An arginine with a long, positively charged side chain stood at one edge of the site on this target, an MPN domain-containing protein from Gammaproteobacteria. Beside it lay a mostly helical patch of leucine, valine and alanine, bordered by further charged residues. The starting design was an 85-residue helical minibinder. All structures and binding outcomes described here were computed, not measured.

Target sequence: MAFTSTQAARDWLKLKMAGLEREEFIVLYLNQQNQLIAHETLFTGTINSTEVHPREVVKRALYFNAAAVIIAHNHPSGDPTPSQADKTITLRLMQALALVDIHLLDHLVVGGMEIVSFAERGWL

Starting binder: MSSFAEELFESAEDFDDVFDEMLDLAIEFAEYNDDEDLDEAKRIFKLAVLAEEKYDEDDDDDDEIRRIFRVLFKLILNLVERARQ

The two are predicted to dock like this:
Amino acid sequence: MAFTSTQAARDWLKLKMAGLEREEFIVLYLNQQNQLIAHETLFTGTINSTEVHPREVVKRALYFNAAAVIIAHNHPSGDPTPSQADKTITLRLMQALALVDIHLLDHLVVGGMEIVSFAERGWL
Amino acid sequence: MSSFAEELFESAEDFDDVFDEMLDLAIEFAEYNDDEDLDEAKRIFKLAVLAEEKYDEDDDDDDEIRRIFRVLFKLILNLVERARQ
Repeated sequence: MAFTSTQAARDWLKLKMAGLEREEFIVLYLNQQNQLIAHETLFTGTINSTEVHPREVVKRALYFNAAAVIIAHNHPSGDPTPSQADKTITLRLMQALALVDIHLLDHLVVGGMEIVSFAERGWL
Repeated sequence: MSSFAEELFESAEDFDDVFDEMLDLAIEFAEYNDDEDLDEAKRIFKLAVLAEEKYDEDDDDDDEIRRIFRVLFKLILNLVERARQ
């Protein structure tokens, strides 16, 4: 599946993640032309993204031979405001991926039908 | 530092704890280096990430993966210690 616009990717994520009862953490794997080559839900359950393990994200990105990734997770509350823990894990994932020359393009937090983008906020 | 690193590794209870320490060391090294030693640190880090997958295919137990991580951890620590001189 190839996304032809950033808005199409966001709309897809809203539909996939709106209404989820627990947090899910999804990674979108992209090639050098920023085309989607695969996606996975890597973590589910528990309250926040503190269960996200950089080793697993890097391992899967290498498996797909990704040049870049977008990460996304939802807040079942419907409030897309990132927590401090969300900001901390985002920086750590960016640093880990950079060690293997993979670019973290964005982190999208889905709350209901709203998305907060780390990149649009200048946090990336 | 070497002795401290070996004590930490021997006391670690799971691989994510060891990986987090390796990640911290690699990030520190990358902040201050941009040469062939940085390329080596990146290679060592990549090997550590992939080690578990390789040994899961062969009925490996945690002791084998732990031994491999110990070797990789010592290698990156040596690079960091050289850079701090």

The binder faced the site with its second and third helices. Its acidic D16 and E52 paired with that arginine, the target's R55, while its nonpolar side chains covered the target's P54, V58, L62, A96, L99 and V100. Each design added mutations to the incumbent, the best binder so far, and was compared with it.

The first design, D20E+L23S+A26N, altered helix 2, where D20 had formed a salt bridge with target R92, L23 had rested on target P54, R92 and A96, and A26 had touched target L99. The modelled interface deteriorated sharply, and no reliable pose emerged. Putting polar serine and asparagine against nonpolar surface probably cost packing, though the three mutations could not be separated.

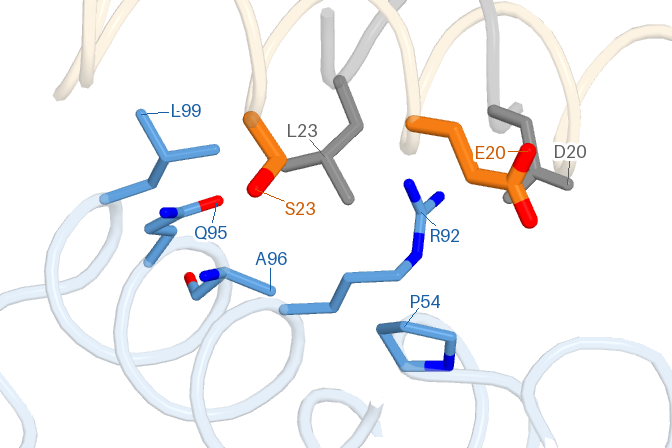
L23S and D20E near target P54, R92, Q95, A96 and L99, with old side chains in gray, new ones in orange and target residues in blue. Throughout, dashed lines are the polar contacts of just the one model drawn; only those that persist from model to model count as bonds in the text.

L23I+E53V+D58Y revisited the leucine lying on target P54, R92 and A96. In helix 3, E53 had packed against target K59, and D58 had made no lasting contact. This design was predicted to bind more tightly and became the incumbent. I23 kept the leucine's partners, V53 reached target Y63 as well as K59, and Y58 stayed off the target. The binder's E52 also gained packing on K59, and its D56 formed a salt bridge with that lysine. Valine may have suited the aromatic ring and the lysine's hydrocarbon stem, but no single mutation could be credited.

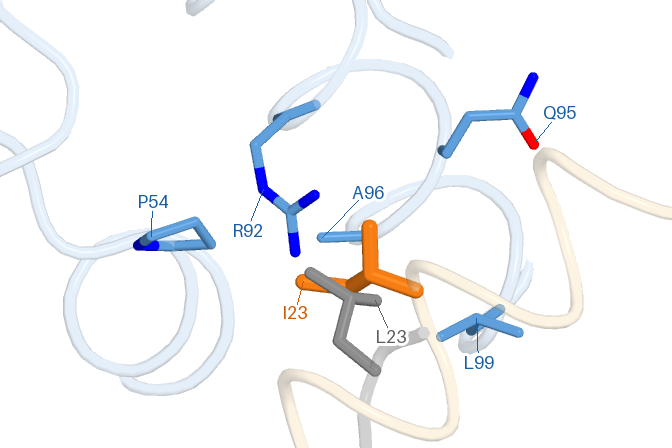
L23I with target P54, R92, Q95, A96 and L99.

E57Y replaced a helix 3 glutamate that only grazed target Y63. The design underperformed in silico and was dropped. The new tyrosine found no steady partner, so an aromatic pairing with Y63 did not materialize. The contacts offered little further explanation.

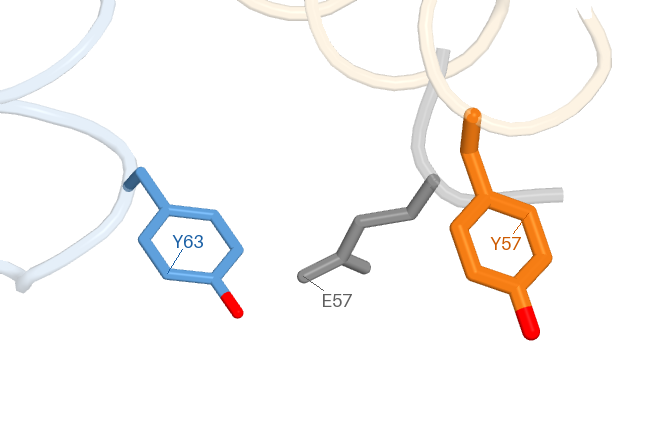
E57Y beside target Y63.

A12L enlarged a loop residue that had no persistent contact with the target. Predicted affinity increased, and the mutation was carried forward. L12 made no steady contact either, but the binder's D16 now packed on target H53, F19 met target P54, and a backbone hydrogen bond linked D20 to target R92. The leucine presumably acted indirectly, perhaps by adjusting how the neighboring helix 2 was seated.

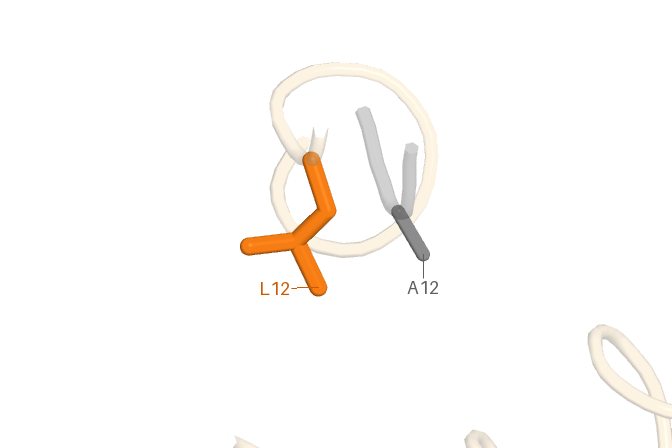
A12L, with the old binder laid onto the new pose and no target residue near enough to draw.

D24Y+I27L+K46V involved both contact helices. D24 had paired with target R92, I27 had leaned on target Q95, and K46 had lain across target L62 and V100. The result was a far poorer predicted binder, with no trustworthy placement on the target. Tyrosine could not reproduce the salt bridge, and valine lacked the lysine's reach. Either might have mattered, as might the reshaped side chain at position 27.

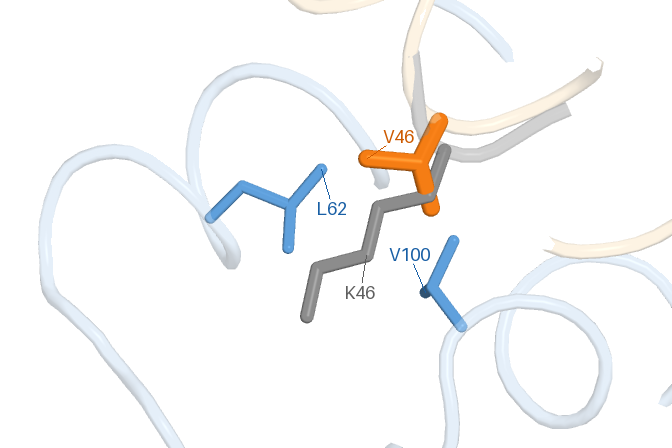
K46V with target L62 and V100.

D39E+E52V changed two acids in helix 3. D39 had no regular target partner, whereas E52 packed on and formed salt bridges with target R55 and K59, despite lying near the like-charged target E56. Predicted affinity decreased steeply. E39 remained out of contact, and V52 retained only packing on R55. The binder's F15, D16 and F19 also lost their hold on target R55, H53 and V58, respectively. The missing salt bridges were the likeliest cause, apparently outweighing any relief from repulsion.

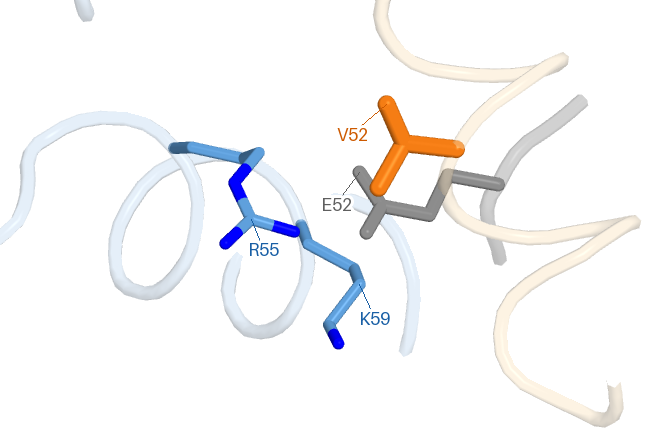
E52V with target R55 and K59.

In I23M+K46I, the outgoing isoleucine had touched target P54, R92, A96 and L99, and the lysine had covered target L62 and V100. This design was predicted to bind much more weakly. M23 kept only P54 and A96, while I46 merely brushed V100. The binder's D16 shifted its packing from target H53 to R55, and F15 and F19 lost contacts. Both new residues were hydrophobic yet covered less of the site, suggesting that shape and reach mattered more than hydrophobicity alone.

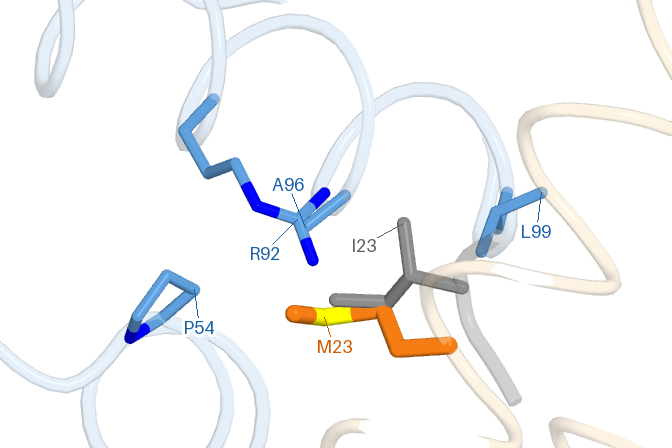
I23M with target P54, R92, A96 and L99.

L8M+E52V combined a mutation in helix 1, where L8 had no steady target contact, with removal of the glutamate bridging target R55 and K59. The design underperformed badly in silico and yielded no dependable pose. E52V had now accompanied two different mutations outside the interface with similar results, which strengthened the case for an acid at position 52 without isolating its effect.

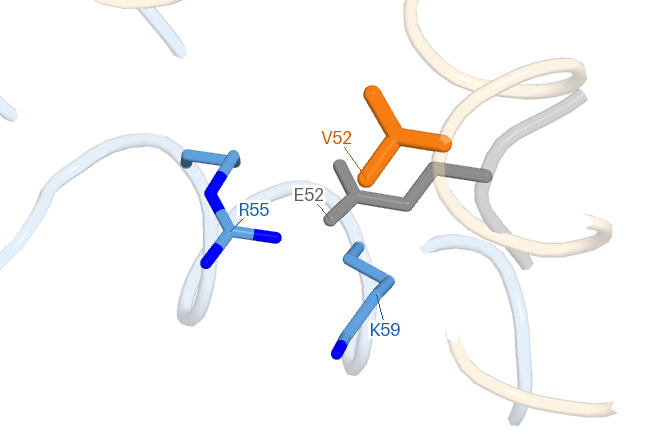
E52V next to target R55 and K59.

E57Y was tried again, now with A12L present, on the glutamate that skimmed target Y63. The modelled interface deteriorated. Y57 again failed to engage the target, and the binder's V53 lost its packing on Y63. The bulky ring may have disturbed this edge of the interface while contributing nothing itself.

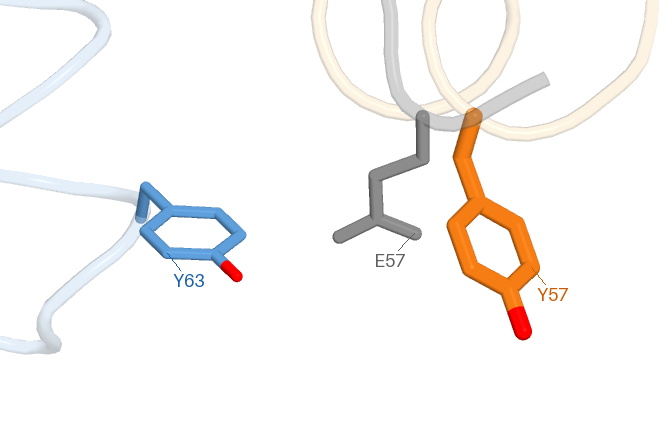
E57Y near target Y63.

D16Y exchanged a helix 2 aspartate that packed on target H53 and formed a salt bridge with target R55. It produced a much poorer predicted binder. Y16 lay against R55 but kept neither original interaction. The binder also lost the backbone hydrogen bond between D20 and target R92, along with the packing of I23 on target L99 and E52 on R55. Losses so widespread suggested that the large ring had displaced the binder.

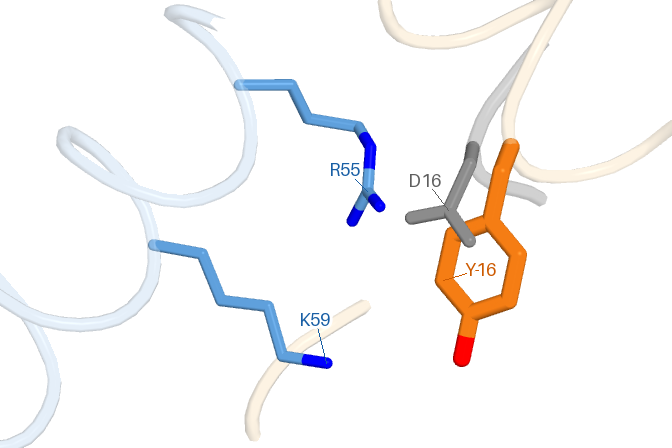
D16Y with target R55 and K59, the old binder laid onto the new pose.

F15E+F19D put acids in place of two helix 2 phenylalanines. F15 had rested on target R55, and F19 on target P54, R55 and V58. Predicted affinity fell sharply, and the complex could not be modelled with confidence. Acids might seem natural partners for arginine, but these probably removed nonpolar cover from its stem and neighbors while crowding an already acidic helix.

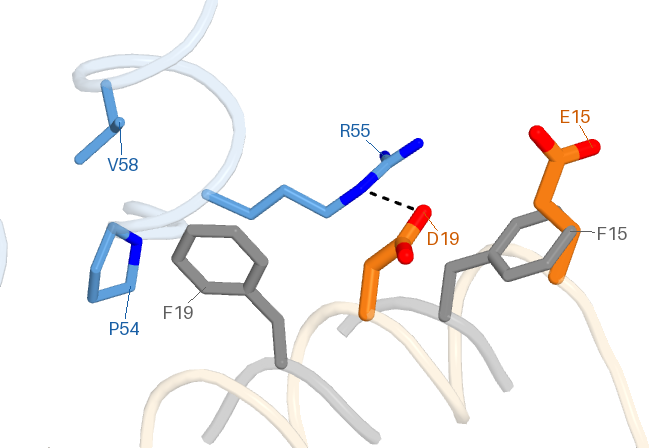
F19D and F15E with target P54, R55 and V58.

K42P+F45H+E52W changed three contacts along helix 3. K42 had packed on target L99 and paired with target D101, F45 had covered target L99 and V100, and E52 had bridged target R55 and K59. The design was predicted to bind far more weakly, with no credible pose. Each mutation carried a plausible cost: proline disrupts helices, histidine is more polar than phenylalanine, and tryptophan cannot form salt bridges.

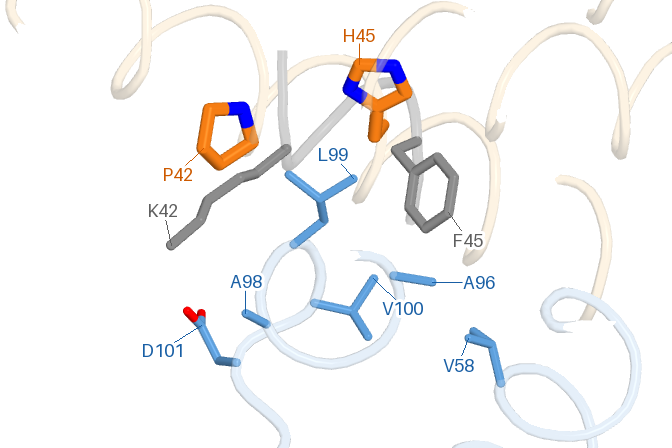
F45H and K42P with target V58, A96, A98, L99, V100 and D101.

D16N swapped the aspartate touching target H53 and R55 for its neutral amide. Predicted affinity was essentially unchanged, and the incumbent stayed. N16 preserved the packing on H53 and replaced the salt bridge to R55 with a hydrogen bond. Taken with D16Y, this implied that a small polar side chain mattered more here than a full charge.

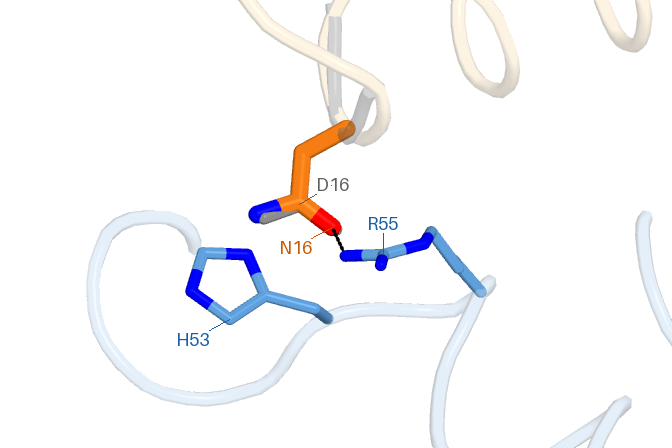
D16N with target H53 and R55.

K42L alone replaced the lysine that lay on target L99 and formed a salt bridge with target D101. The modelled interface deteriorated severely, leaving no convincing pose. Leucine could in principle pack against L99 but offered nothing to the aspartate. Lysine probably suited this boundary because it joins a hydrocarbon stem to a charged tip.

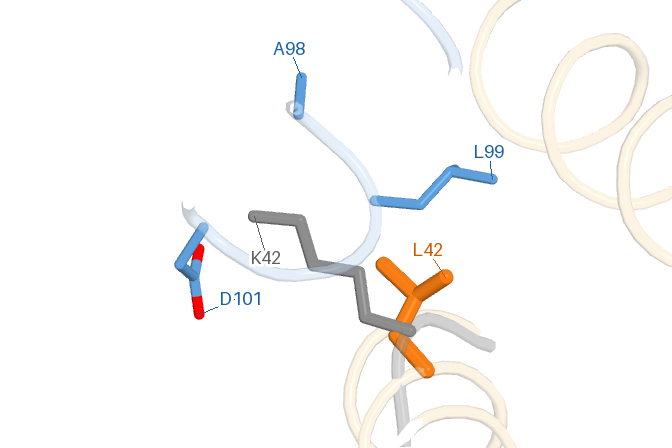
K42L with target A98, L99 and D101.

F15H changed the phenylalanine resting on target R55. This was a poorer predicted binder than the incumbent. H15 made no stable contact, and the binder's D16 and D20 settled against R55, with D20 forming a salt bridge. Meanwhile, D16 left target H53, and F19 came away from target P54 and V58. The smaller, more polar ring seemed to let helix 2 shift, at a cost the new contacts did not repay.

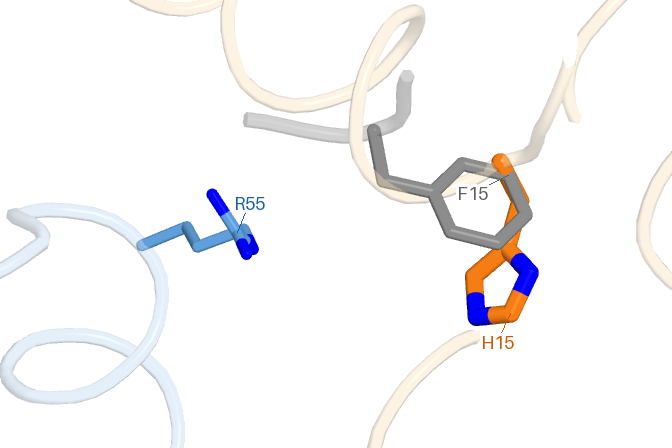
F15H beside target R55.

F45Y added a hydroxyl to the ring covering target L99 and V100. Predicted affinity decreased greatly. Y45 kept both contacts and gained a hydrogen bond to the backbone of target A96, but the binder's F19 lost target P54. The contacts did not fully explain so large a drop; the hydroxyl may have been costly to bury or hard to fit.

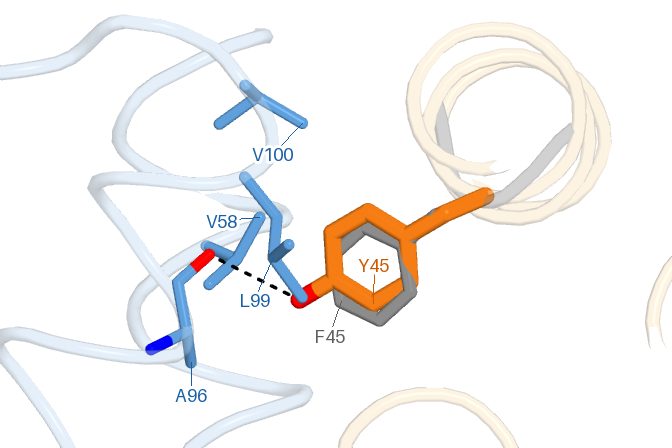
F45Y with target V58, A96, L99 and V100.

F19L+V49A shrank a nonpolar residue on each contact helix. F19 had packed on target P54, R55 and V58, and V49 on target V58, K59 and L62. The design outperformed the incumbent in silico by a wide margin and replaced it. L19 lay against R55 and K59, while A49 only lightly touched the valine's former partners. The binder's D16 gained packing on R55 and a salt bridge with K59, though it also approached the like-charged target E56. The contacts of F15 with R55 and D16 with target H53 disappeared, as did the backbone hydrogen bond between D20 and target R92. Reduced bulk may have let the helices settle into a better fit, but neither mutation was tested alone.

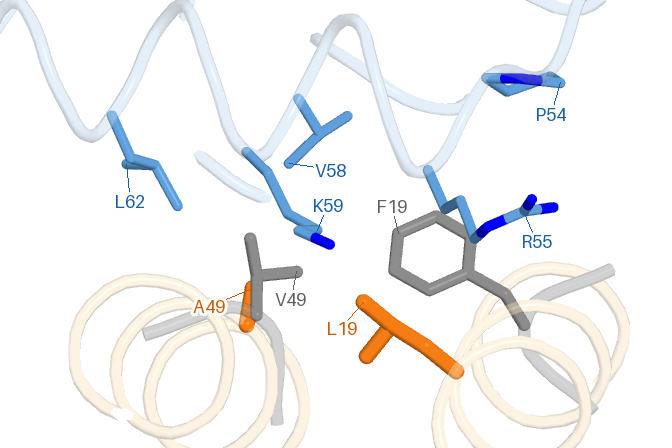
F19L and V49A with target P54, R55, V58, K59 and L62.

The best design overall carried A12L+F19L+L23I+V49A+E53V+D58Y. It was a far better predicted binder than the start, with a confidently modelled interface.

Final binder: MSSFAEELFESLEDFDDVLDEMIDLAIEFAEYNDDEDLDEAKRIFKLAALAEVKYDEYDDDDDEIRRIFRVLFKLILNLVERARQ

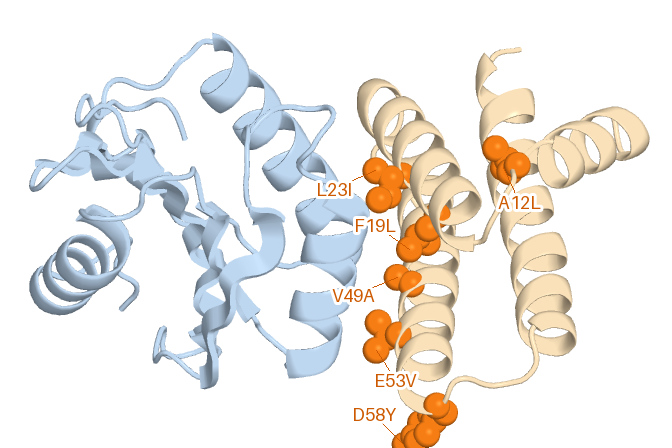
The final complex, with the target in pale blue, the binder in pale orange and side chains differing from the start as orange spheres.

For this target, the predictions favored a fitted nonpolar center bordered by complementary charges. In the best binder, F45 covered target V58, L99 and V100, and I23 met target P54 and R55. A26, I27, L50 and V53 extended the packing to target L99, Q95, L62 and Y63, respectively. Modest side chains were favored as a pair at binder positions 19 and 49, as was leucine in the loop at position 12.

Around that center, the predictions favored acids facing the target's basic residues: D16 and D20 at R55, D16, E52 and D56 at K59, and D24 at R92. Binder position 16 also tolerated asparagine before the mutations at 19 and 49. On the other side, the preferred residues were lysine at binder position 42, serving target L99 and D101, and, less certainly, lysine at 46, reaching target V100.

The predictions argued against tyrosine at binder positions 16, 45 and 57, leucine at 42 and histidine at 15. Evidence from combined mutations also discouraged removing the acid at 52, shortening the side chain at 46, and placing polar or charged groups at the packing positions 19, 23 and 26.